The target was a PaREP1 family protein from Staphylothermus.

Target sequence: MPKIIKNIDKIIHHLRLALGKMEVARNAYKKHKQTRGLDMLTIVSALHGIPINHAILAEIYISSSNKEIDKSIKLLSKLEKNLLKNNQALHARYRKDLLELMNLMQLARNTSSIEEKYEIISRTISELSEFRNALEKYNI

Starting nanobody, numbered sequentially along the chain: QVQLQESGGGLVQPGGSLRLSCAASGTIENMLLMGWYRQAPGKERELVASIVNVRSEKYAESVEGRFTISRDNVKNTLYLQMNSLKPEDTAMYYCRDYVSKSWGQGTQVTVSS

In silico complex, binder last:
């Protein structure tokens, strides 16, 4: 198994976790708006002295998604450093692609809109998958 | 800051075509991800098409095969070619630059007999 492909798959895994957490955040935010904060989570939490509602739950999942995006950024940076060290020609060939992927991940990290953040993560996964396919032909 | 100005909207019969343009100006650093959104009266704004760089396009299911997003990095202009227009395509169309977080003012598209 090419090591670079394994590392790309690990990055995709964390981005898919980030995407799933954004789906949960989206659903929690919808529930909050539908009930105007008078949902069972809010009522039960208040009765137990813990004021958690679906808006707070959405923020928790957004924060958890950001942690997964941060892991993806770290892994991509490590992948680029290893590629530059071990295959300078291939790094030069794909330098723009790596920069584009990093910029997408940072854009996702710095976007607060649930819907836009979801879209950016989804697009990043798609672009990373195409990058993976391009690299498979080198058997590295 | 990036300023976005849409144009090309108008009144068209069903089956017709329109080409929307979104000219970007100001401090343009990186327009990595751009999109077209639309909002019909009484409905939520929805993403219609987006493009990463100049060639990685994505479309809403309702417009796939009929609409084409593209951009010209020399002119800093985003385009939406809309073919086979239907009455349900009637909406205000907005250009979005995700990096600068800029919206255009919108251009109206009306598809009516």
């Amino acid at each position: 198994m090419p090591k670079i492909i394994k590392n790309i798959d690990k990055i995709i895994h964390h981005l898919r976790l980030a995407l799933g957490k954004m789906e949960v955040a989206r659903n929690a935010y919808k529930k909050h708006k539908q009930t105007r904060g008078l949902d069972m989570l809010t009522i039960v939490s208040a009765l137990h002295g813990i004021p958690i509602n679906h808006a707070i739950l959405a923020e928790i999942y957004i924060s958890s998604s950001n942690k997964e995006i941060d892991k993806s950024i770290k892994l991509l940076s490590k992948l680029e450093k290893n590629l530059l060290k071990n295959n300078q020609a291939l790094h030069a060939r794909y330098r723009k692609d790596l920069l584009e992927l990093m910029n997408l991940m940072q854009l996702a990290r710095n976007t607060s809109s649930i819907e836009e953040k979801y879209e950016i993560i989804s697009r990043t996964i798609s672009e990373l998958s195409e990058f993976r396919n391009a690299l498979e032909k080198y058997n590295i | 800051q990036v300023q976005l100005q849409e144009s090309g909207g108008g009144l068209v019969q069903p089956g017709g075509s329109l080409r929307l343009s979104c000219a970007a100006s100001g401090t343009i650093e990186n327009m990595l991800l751009m999109g077209w959104y639309r909002q019909a009266p009484g409905k939520e704004r929805e993403l219609v098409a987006s493009i990463v760089n100049v060639r990685s396009e994505k479309y809403a299911e309702s417009v796939e095969g009929r609409f084409t997003i593209s951009r010209d990095n020399v002119k800093n202009t985003l385009y939406l070619q809309m073919n086979s227009l239907k009455p349900e395509d009637t909406a205000m169309y907005y250009c979005r630059d995700y990096v600068s977080k800029s919206w255009g003012q919108g251009t109206q598209v009306t598809v009516s007999s």

Every structure and outcome you'll meet here was computed, with designs judged at their predicted interfaces rather than measured.

## Trial 1: CDR1 and CDR3

Let's begin with Asn30→Asp + Leu32→Val + Leu33→Gly + Tyr98→Pro, which sent predicted binding sharply downward. In the starting design, our first parent, binder Leu32 lay against target Asn103 and Leu104, Leu33 against Leu107, and Tyr98 against Glu116 and Ile120. The variant had no reliable placement. Losing so much nonpolar surface was a plausible cause, though no single mutation could be blamed.

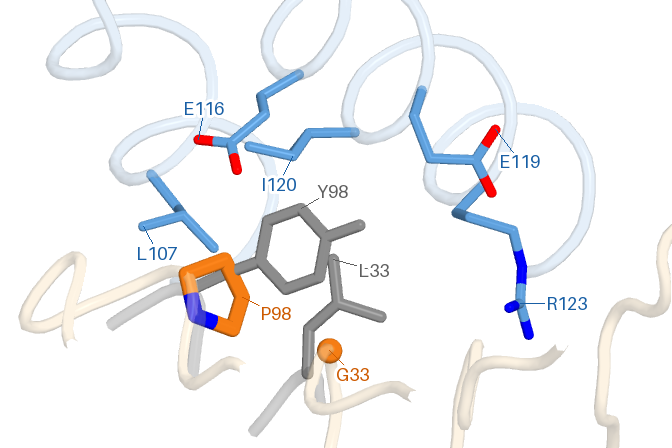
Tyr98→Pro and Leu33→Gly overlaid on the parent's pose near target Leu107, Glu116 and Ile120, with old side chains gray, new ones orange and target residues blue. These views use one predicted model apiece and draw its polar contacts as dashes; the text counts only contacts that most of the models share.

## Trial 2: Along CDR2

With Val52→Leu + Asn53→Ser + Ser56→Arg + Glu57→Thr, predicted affinity stayed about the same. Binder Leu52 reached target Leu104, Ser53 kept the hydrogen bond to Glu100, and Arg56 formed salt bridges with Asp97 and Glu127. But position 52 left target Glu100 and Arg123, and binder Val99 came away from Leu107. Perhaps gains and losses cancelled, and the parent stayed.

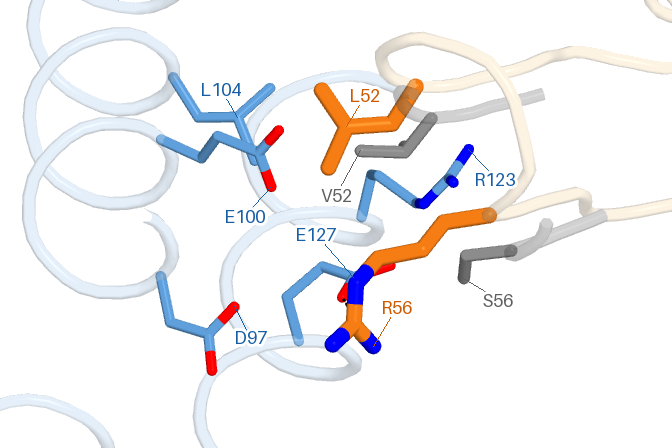
Val52→Leu and Ser56→Arg beside target Asp97, Leu104, Arg123 and Glu127.

## Trial 3: Position 99

We come to Val99→Trp, whose computed outcome against the parent was flat. In CDR3, the valine had rested on target Leu107, and the tryptophan touched Asn103 as well. So there was room for a big ring, but no evident reward, and it wasn't kept.

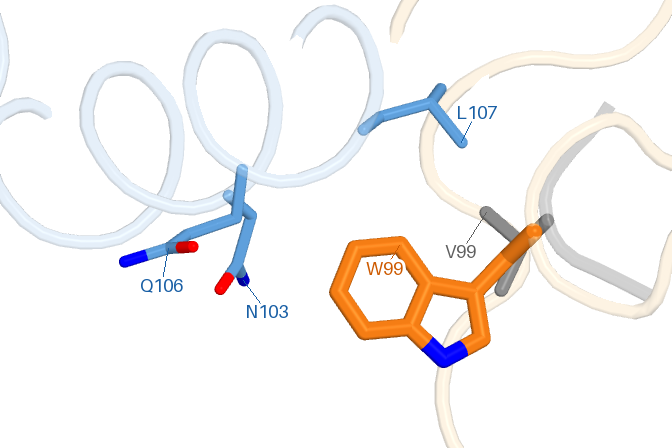
Val99→Trp with target Asn103, Gln106 and Leu107.

## Trial 4: Position 52

Now, when it came to Val52→Leu alone, predicted binding got better. This CDR2 valine had touched target Glu100, Arg123 and Glu127. Leucine kept both glutamates and traded Arg123 for Leu104, so its extra reach probably supplied useful hydrophobic packing. In the framework, binder Glu44 also gained a salt bridge to target Lys33. This became the parent.

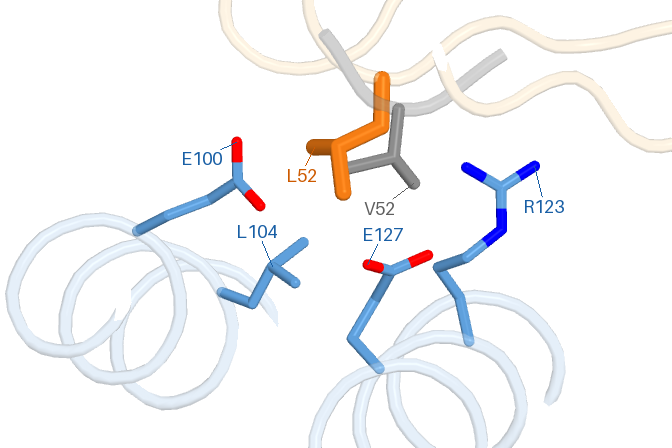
Val52→Leu among target Glu100, Leu104, Arg123 and Glu127.

## Trial 5: Position 56

If I had to sum up the prediction for Ser56→Lys in a word, it'd be neutral. The binder's backbone still bonded to target Arg123, while the hydrogen bond to Glu127 became a salt bridge. An exposed ion pair may barely repay the cost of shedding water, which could explain the tie. Serine stayed.

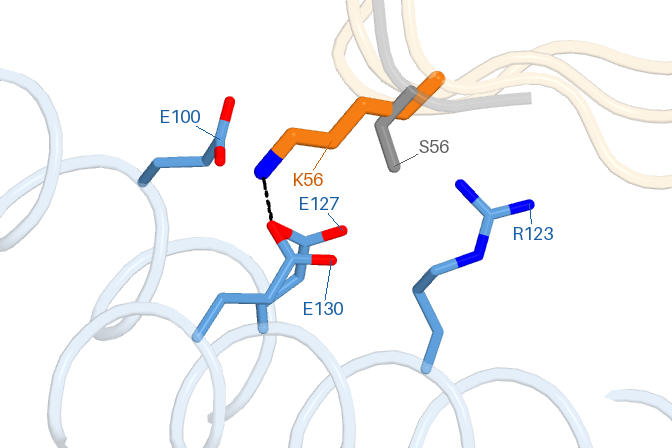
Ser56→Lys near target Glu100, Arg123, Glu127 and Glu130.

## Trial 6: Position 53

Once Asn53→Asp was made, the modelled interaction was badly undermined, with no trustworthy pose. The binder's asparagine had hydrogen-bonded to target Glu100. Aspartate has nearly the same shape, but it cannot donate that bond and brings a negative charge. Repulsion from the glutamate was the likely trouble.

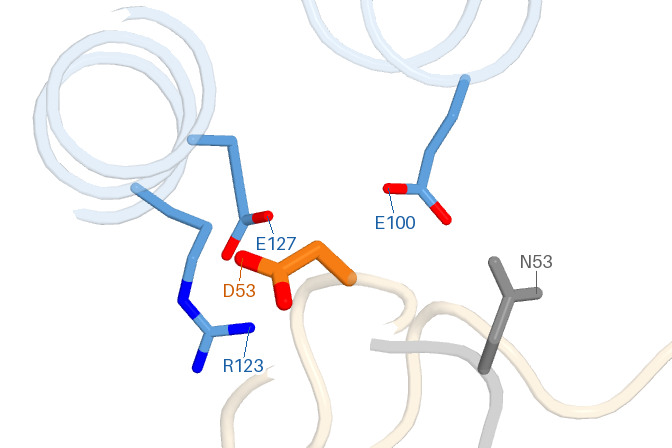
Asn53→Asp overlaid on the parent's pose, with target Glu100, Arg123 and Glu127.

## Trial 7: Positions 56 and 57

For Ser56→Asp + Glu57→Tyr, predicted binding headed steeply downward. Binder Ser56 had hydrogen-bonded to target Glu127, whereas Glu57 only grazed Arg123. No dependable pose emerged. I'd suspect another acid facing an acid, but the tyrosine could have contributed too.

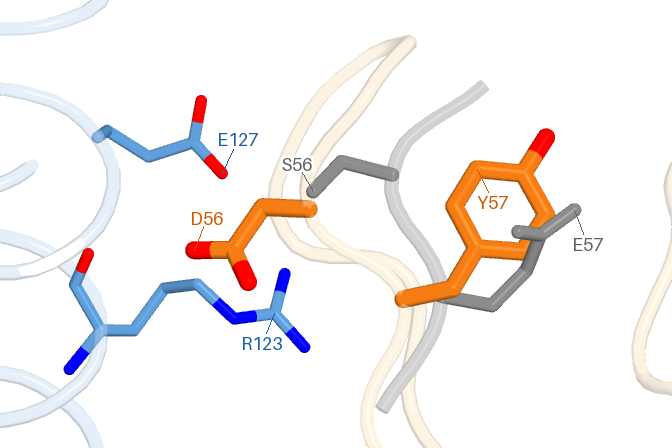
Ser56→Asp and Glu57→Tyr overlaid on the parent's pose beside target Arg123 and Glu127.

## Trial 8: Positions 56 and 96

Predicted affinity for Ser56→Asn + Arg96→Asn went down a long way. Binder Arg96, in CDR3, had formed a salt bridge with target Glu116, and its replacement found no stable partner. The nanobody docked differently, with Asn56 bonding to target His48 instead of Arg123 and Glu127. Losing the salt bridge may have unmoored it, though the mutations weren't separated.

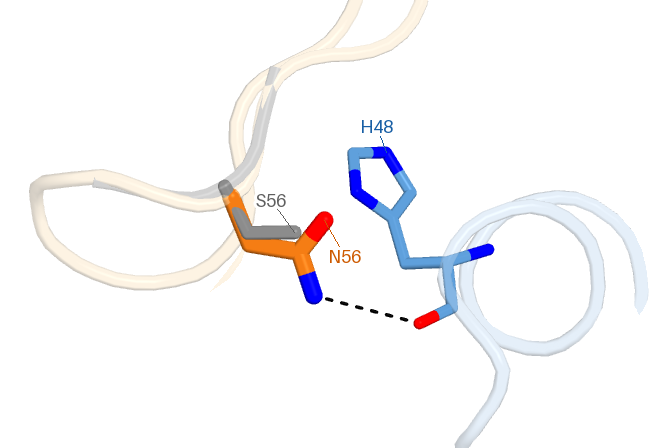
Ser56→Asn beside target His48, with the parent overlaid on the new pose.

## Trial 9: Across the three loops

Next came Leu33→Phe + Ser50→Lys + Ser56→Arg + Tyr98→Phe, and the computed outcome was strongly negative, without a credible pose. Arg56 had been tolerated earlier, so consider the others. Binder Lys50 put a positive charge where serine had hydrogen-bonded to target Arg123, and Phe33 might have crowded target Leu107. Either seemed more disruptive than removing a hydroxyl at 98, but neither was isolated.

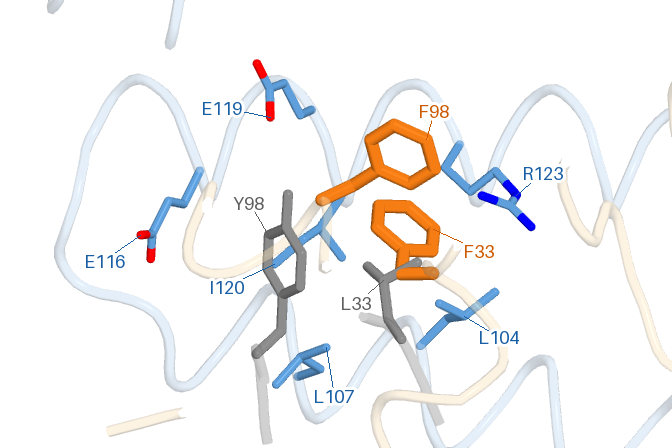
Leu33→Phe and Tyr98→Phe with target Leu104, Leu107, Glu116 and Ile120.

## Trial 10: Positions 53 and 56

As for Asn53→Ser + Ser56→Ile, predicted binding got much worse, and the placement was unreliable. The original binder residues had hydrogen-bonded to target Glu100 and Glu127, respectively. Ser53 had managed its bond in trial 2, so my suspicion fell on isoleucine, a greasy side chain with nothing to offer a charged patch.

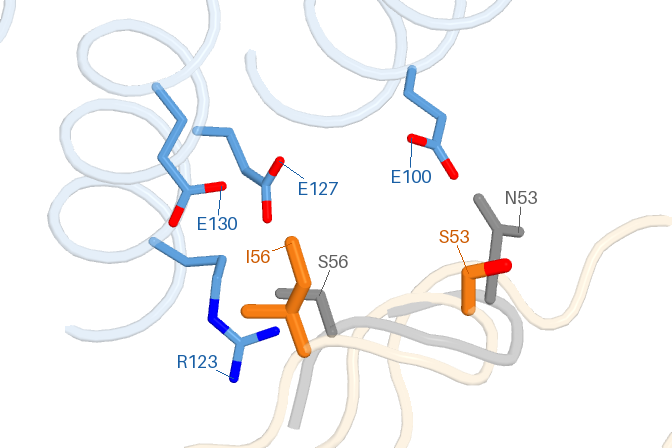
Ser56→Ile and Asn53→Ser near target Glu100, Arg123 and Glu127.

## Trial 11: Positions 54 and 57

In a word, the forecast for Val54→Ser + Glu57→Thr was better. Binder Val54 had made no lasting contact, but serine bonded to target Glu100 through both backbone and side chain, taking over from Asn53. Thr57 still only brushed Arg123. Binder Leu32 also gained target Leu107 and Leu52 gained Arg123, while Glu44 lost its salt bridge. The serine's bonds were the visible explanation, though removing an acid might have helped too. Both mutations entered the parent.

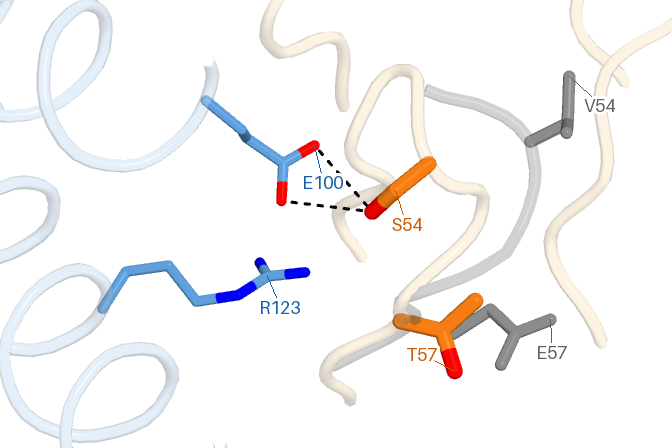
Val54→Ser and Glu57→Thr beside target Glu100 and Arg123, with the earlier binder overlaid on the new pose.

## Trial 12: Positions 58 and 96

With Lys58→Arg + Arg96→Ala in place, the predicted interaction was severely weakened. Alanine couldn't keep the salt bridge to target Glu116, and the pose shifted. Binder residue 58 left target Arg123 for target Leu47 and His48, and binder Leu32 and Leu52 lost some packing. As in trial 8, removing Arg96 accompanied a displaced binder, suggesting an anchoring role.

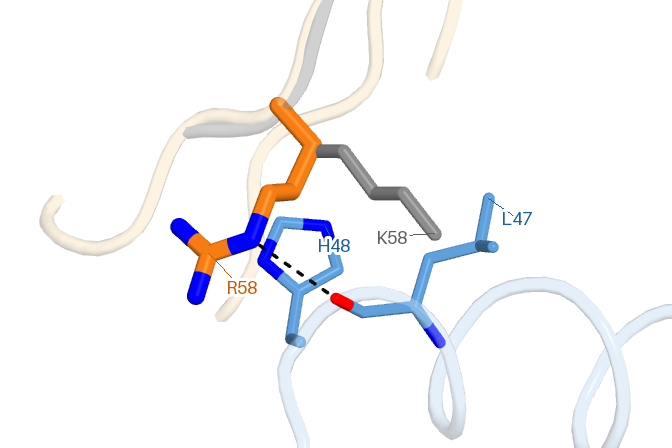
Lys58→Arg beside target Leu47 and His48, with the parent overlaid on the new pose.

## Trial 13: CDR2 and CDR3

Take Asn53→Ser + Ser56→Lys + Tyr98→Phe + Val99→Thr, where the direction of predicted binding was upward. Binder Lys56 now formed salt bridges with target Asp97, Glu100 and Glu127. Phe98 kept its packing against Glu116 and Ile120 but gave up the tyrosine's contact with Glu119, hydrogen bond included. Thr99 stayed on Leu107, and position 53 still just skimmed Glu100.

It's tempting to credit the lysine, but remember that it was neutral alone in an earlier parent. The gain belonged to the set, and all four were carried forward.

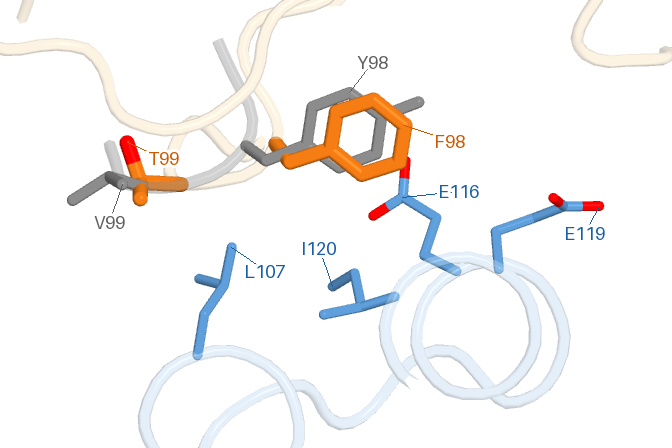
Tyr98→Phe and Val99→Thr with target Leu107, Glu116, Glu119 and Ile120.

## Trial 14: Positions 51 and 54

For Ile51→Gln + Ser54→Glu, expected affinity went down. Binder position 51 hardly touched target Arg123 either way. Glu54, however, lost the serine's bonds to target Glu100, plausibly because the acids repelled. Binder Ser53 picked up a bond to Glu100, but Leu52 slipped off Arg123, and the parent stood.

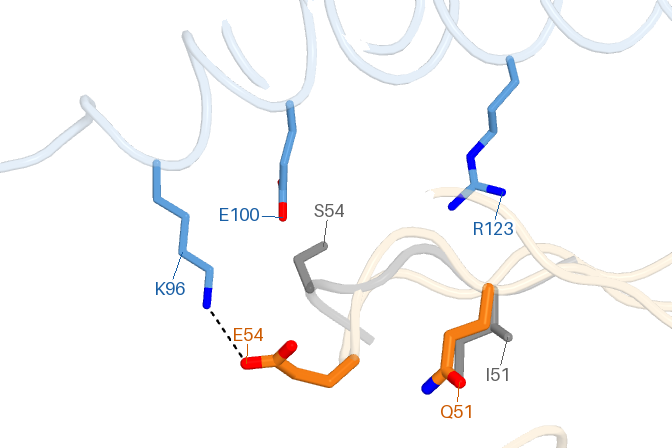
Ser54→Glu and Ile51→Gln near target Lys96, Glu100 and Arg123.

## Trial 15: Positions 96 and 98

Arg96→Ser + Phe98→Gly, computed against the parent, came out negative. Binder Ser96 hydrogen-bonded to target Glu116, and the Gly98 backbone bonded to Thr111 and Glu116. Yet the salt bridge and the ring's packing on Ile120 were gone, and CDR2 lost contacts with Asp97 and Glu100. The new bonds, even with fresh packing from binder Leu33 and the framework, apparently couldn't compensate.

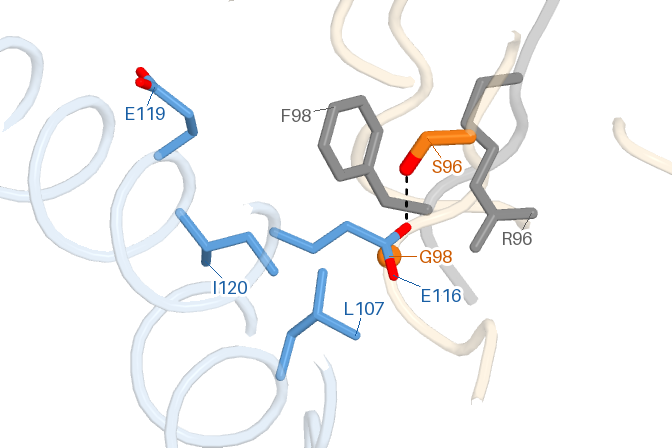
Phe98→Gly and Arg96→Ser with target Leu107, Glu116 and Ile120.

## Trial 16: Positions 52 and 98

Turning to Leu52→Tyr + Phe98→Arg, modelled binding got far worse, with no convincing pose. Binder Leu52 had nestled among target Glu100, Leu104, Arg123 and Glu127, where tyrosine may have been too large. Arginine, meanwhile, put a charge where a ring had covered target Ile120. Either could have done the damage.

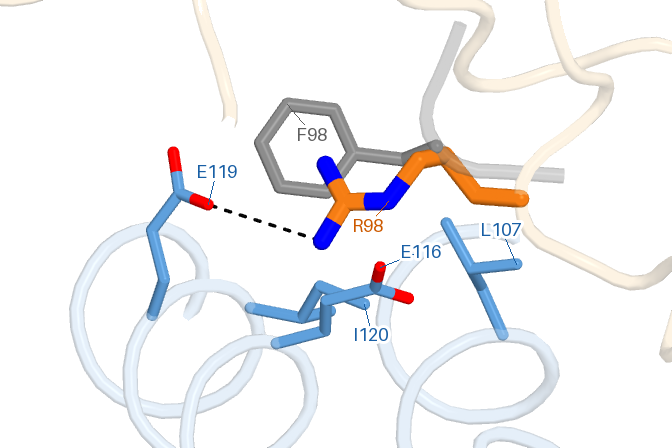
Phe98→Arg near target Leu107, Glu116, Glu119 and Ile120.

## Trial 17: Positions 31, 56, 57 and 98

My one word for the prediction on Met31→Arg + Lys56→Ser + Thr57→Pro + Phe98→Tyr would be worse. Binder Ser56 kept hydrogen bonds to target Arg123 and Glu127, but the lysine's salt bridges vanished. Contacts at the other mutated positions were essentially unchanged. That fit a useful role for lysine in this parent, although proline might also have strained the loop.

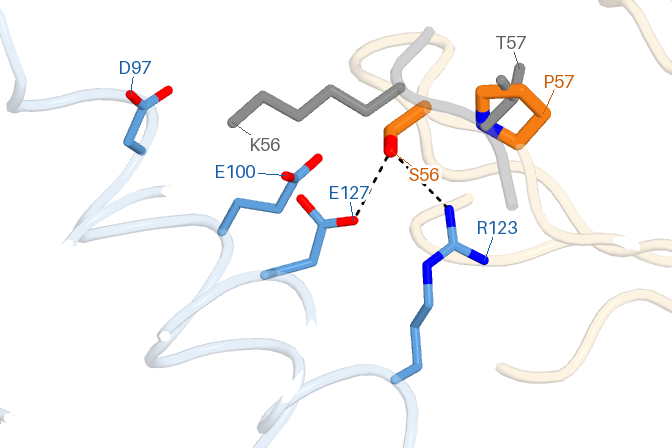
Lys56→Ser and Thr57→Pro with target Asp97, Glu100, Arg123 and Glu127.

## Trial 18: Position 34

Once Met34→Leu was made, the predicted interaction was preserved much as in the parent. Neither side chain at this CDR1 position made steady contact with the target. Target Glu100 gained a hydrogen bond from binder Ser53 and lost its salt bridge with Lys56, apparently an even trade. The mutation wasn't adopted.

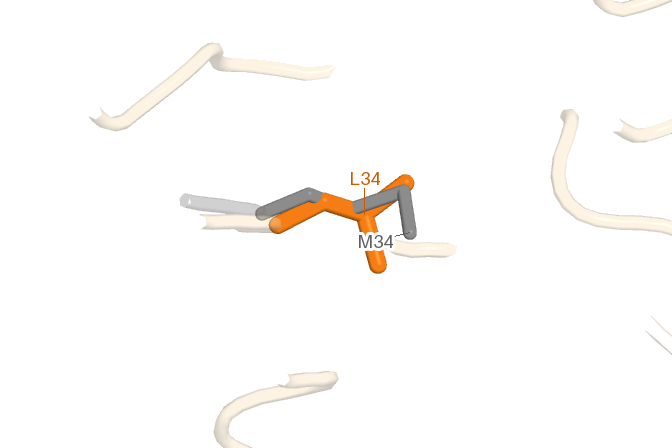
Met34→Leu, with no target residue near enough to be drawn.

## What the target wanted

The best design came from trial 13 and carried Val52→Leu + Asn53→Ser + Val54→Ser + Ser56→Lys + Glu57→Thr + Tyr98→Phe + Val99→Thr. Its predicted binding was far better than the start's, with a confidently modelled interface on the target's helices.

Final sequence: QVQLQESGGGLVQPGGSLRLSCAASGTIENMLLMGWYRQAPGKERELVASILSSRKTKYAESVEGRFTISRDNVKNTLYLQMNSLKPEDTAMYYCRDFTSKSWGQGTQVTVSS

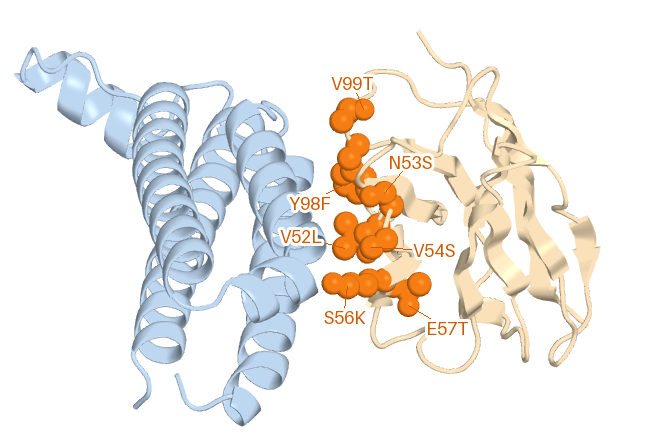
The whole final complex, with the target pale blue, the binder pale orange and side chains that differ from the start as orange spheres.

So what should you take home? Facing the target's acidic Asp97, Glu100 and Glu127, the predictions favored hydrogen-bond donors and positive charge: serine at binder position 54 and, in the right company, lysine at 56. They also favored keeping binder Arg96 paired with target Glu116, and Ser50 and Lys58 against target Arg123.

For packing, they favored leucine at binder position 52, reaching target Leu104, alongside Leu32 on Asn103, Leu104 and Leu107, and framework Leu47 on Glu119. An aromatic ring at 98 suited target Ile120, while position 99, on Leu107, accepted several side chains.

And what did the predictions argue against? Above all, an acid at binder position 53, and probably at 54 or 56. With less certainty, since these came in combinations, they warned against isoleucine at 56, lysine at 50, tyrosine at 52, and giving up either Arg96 or the ring at 98.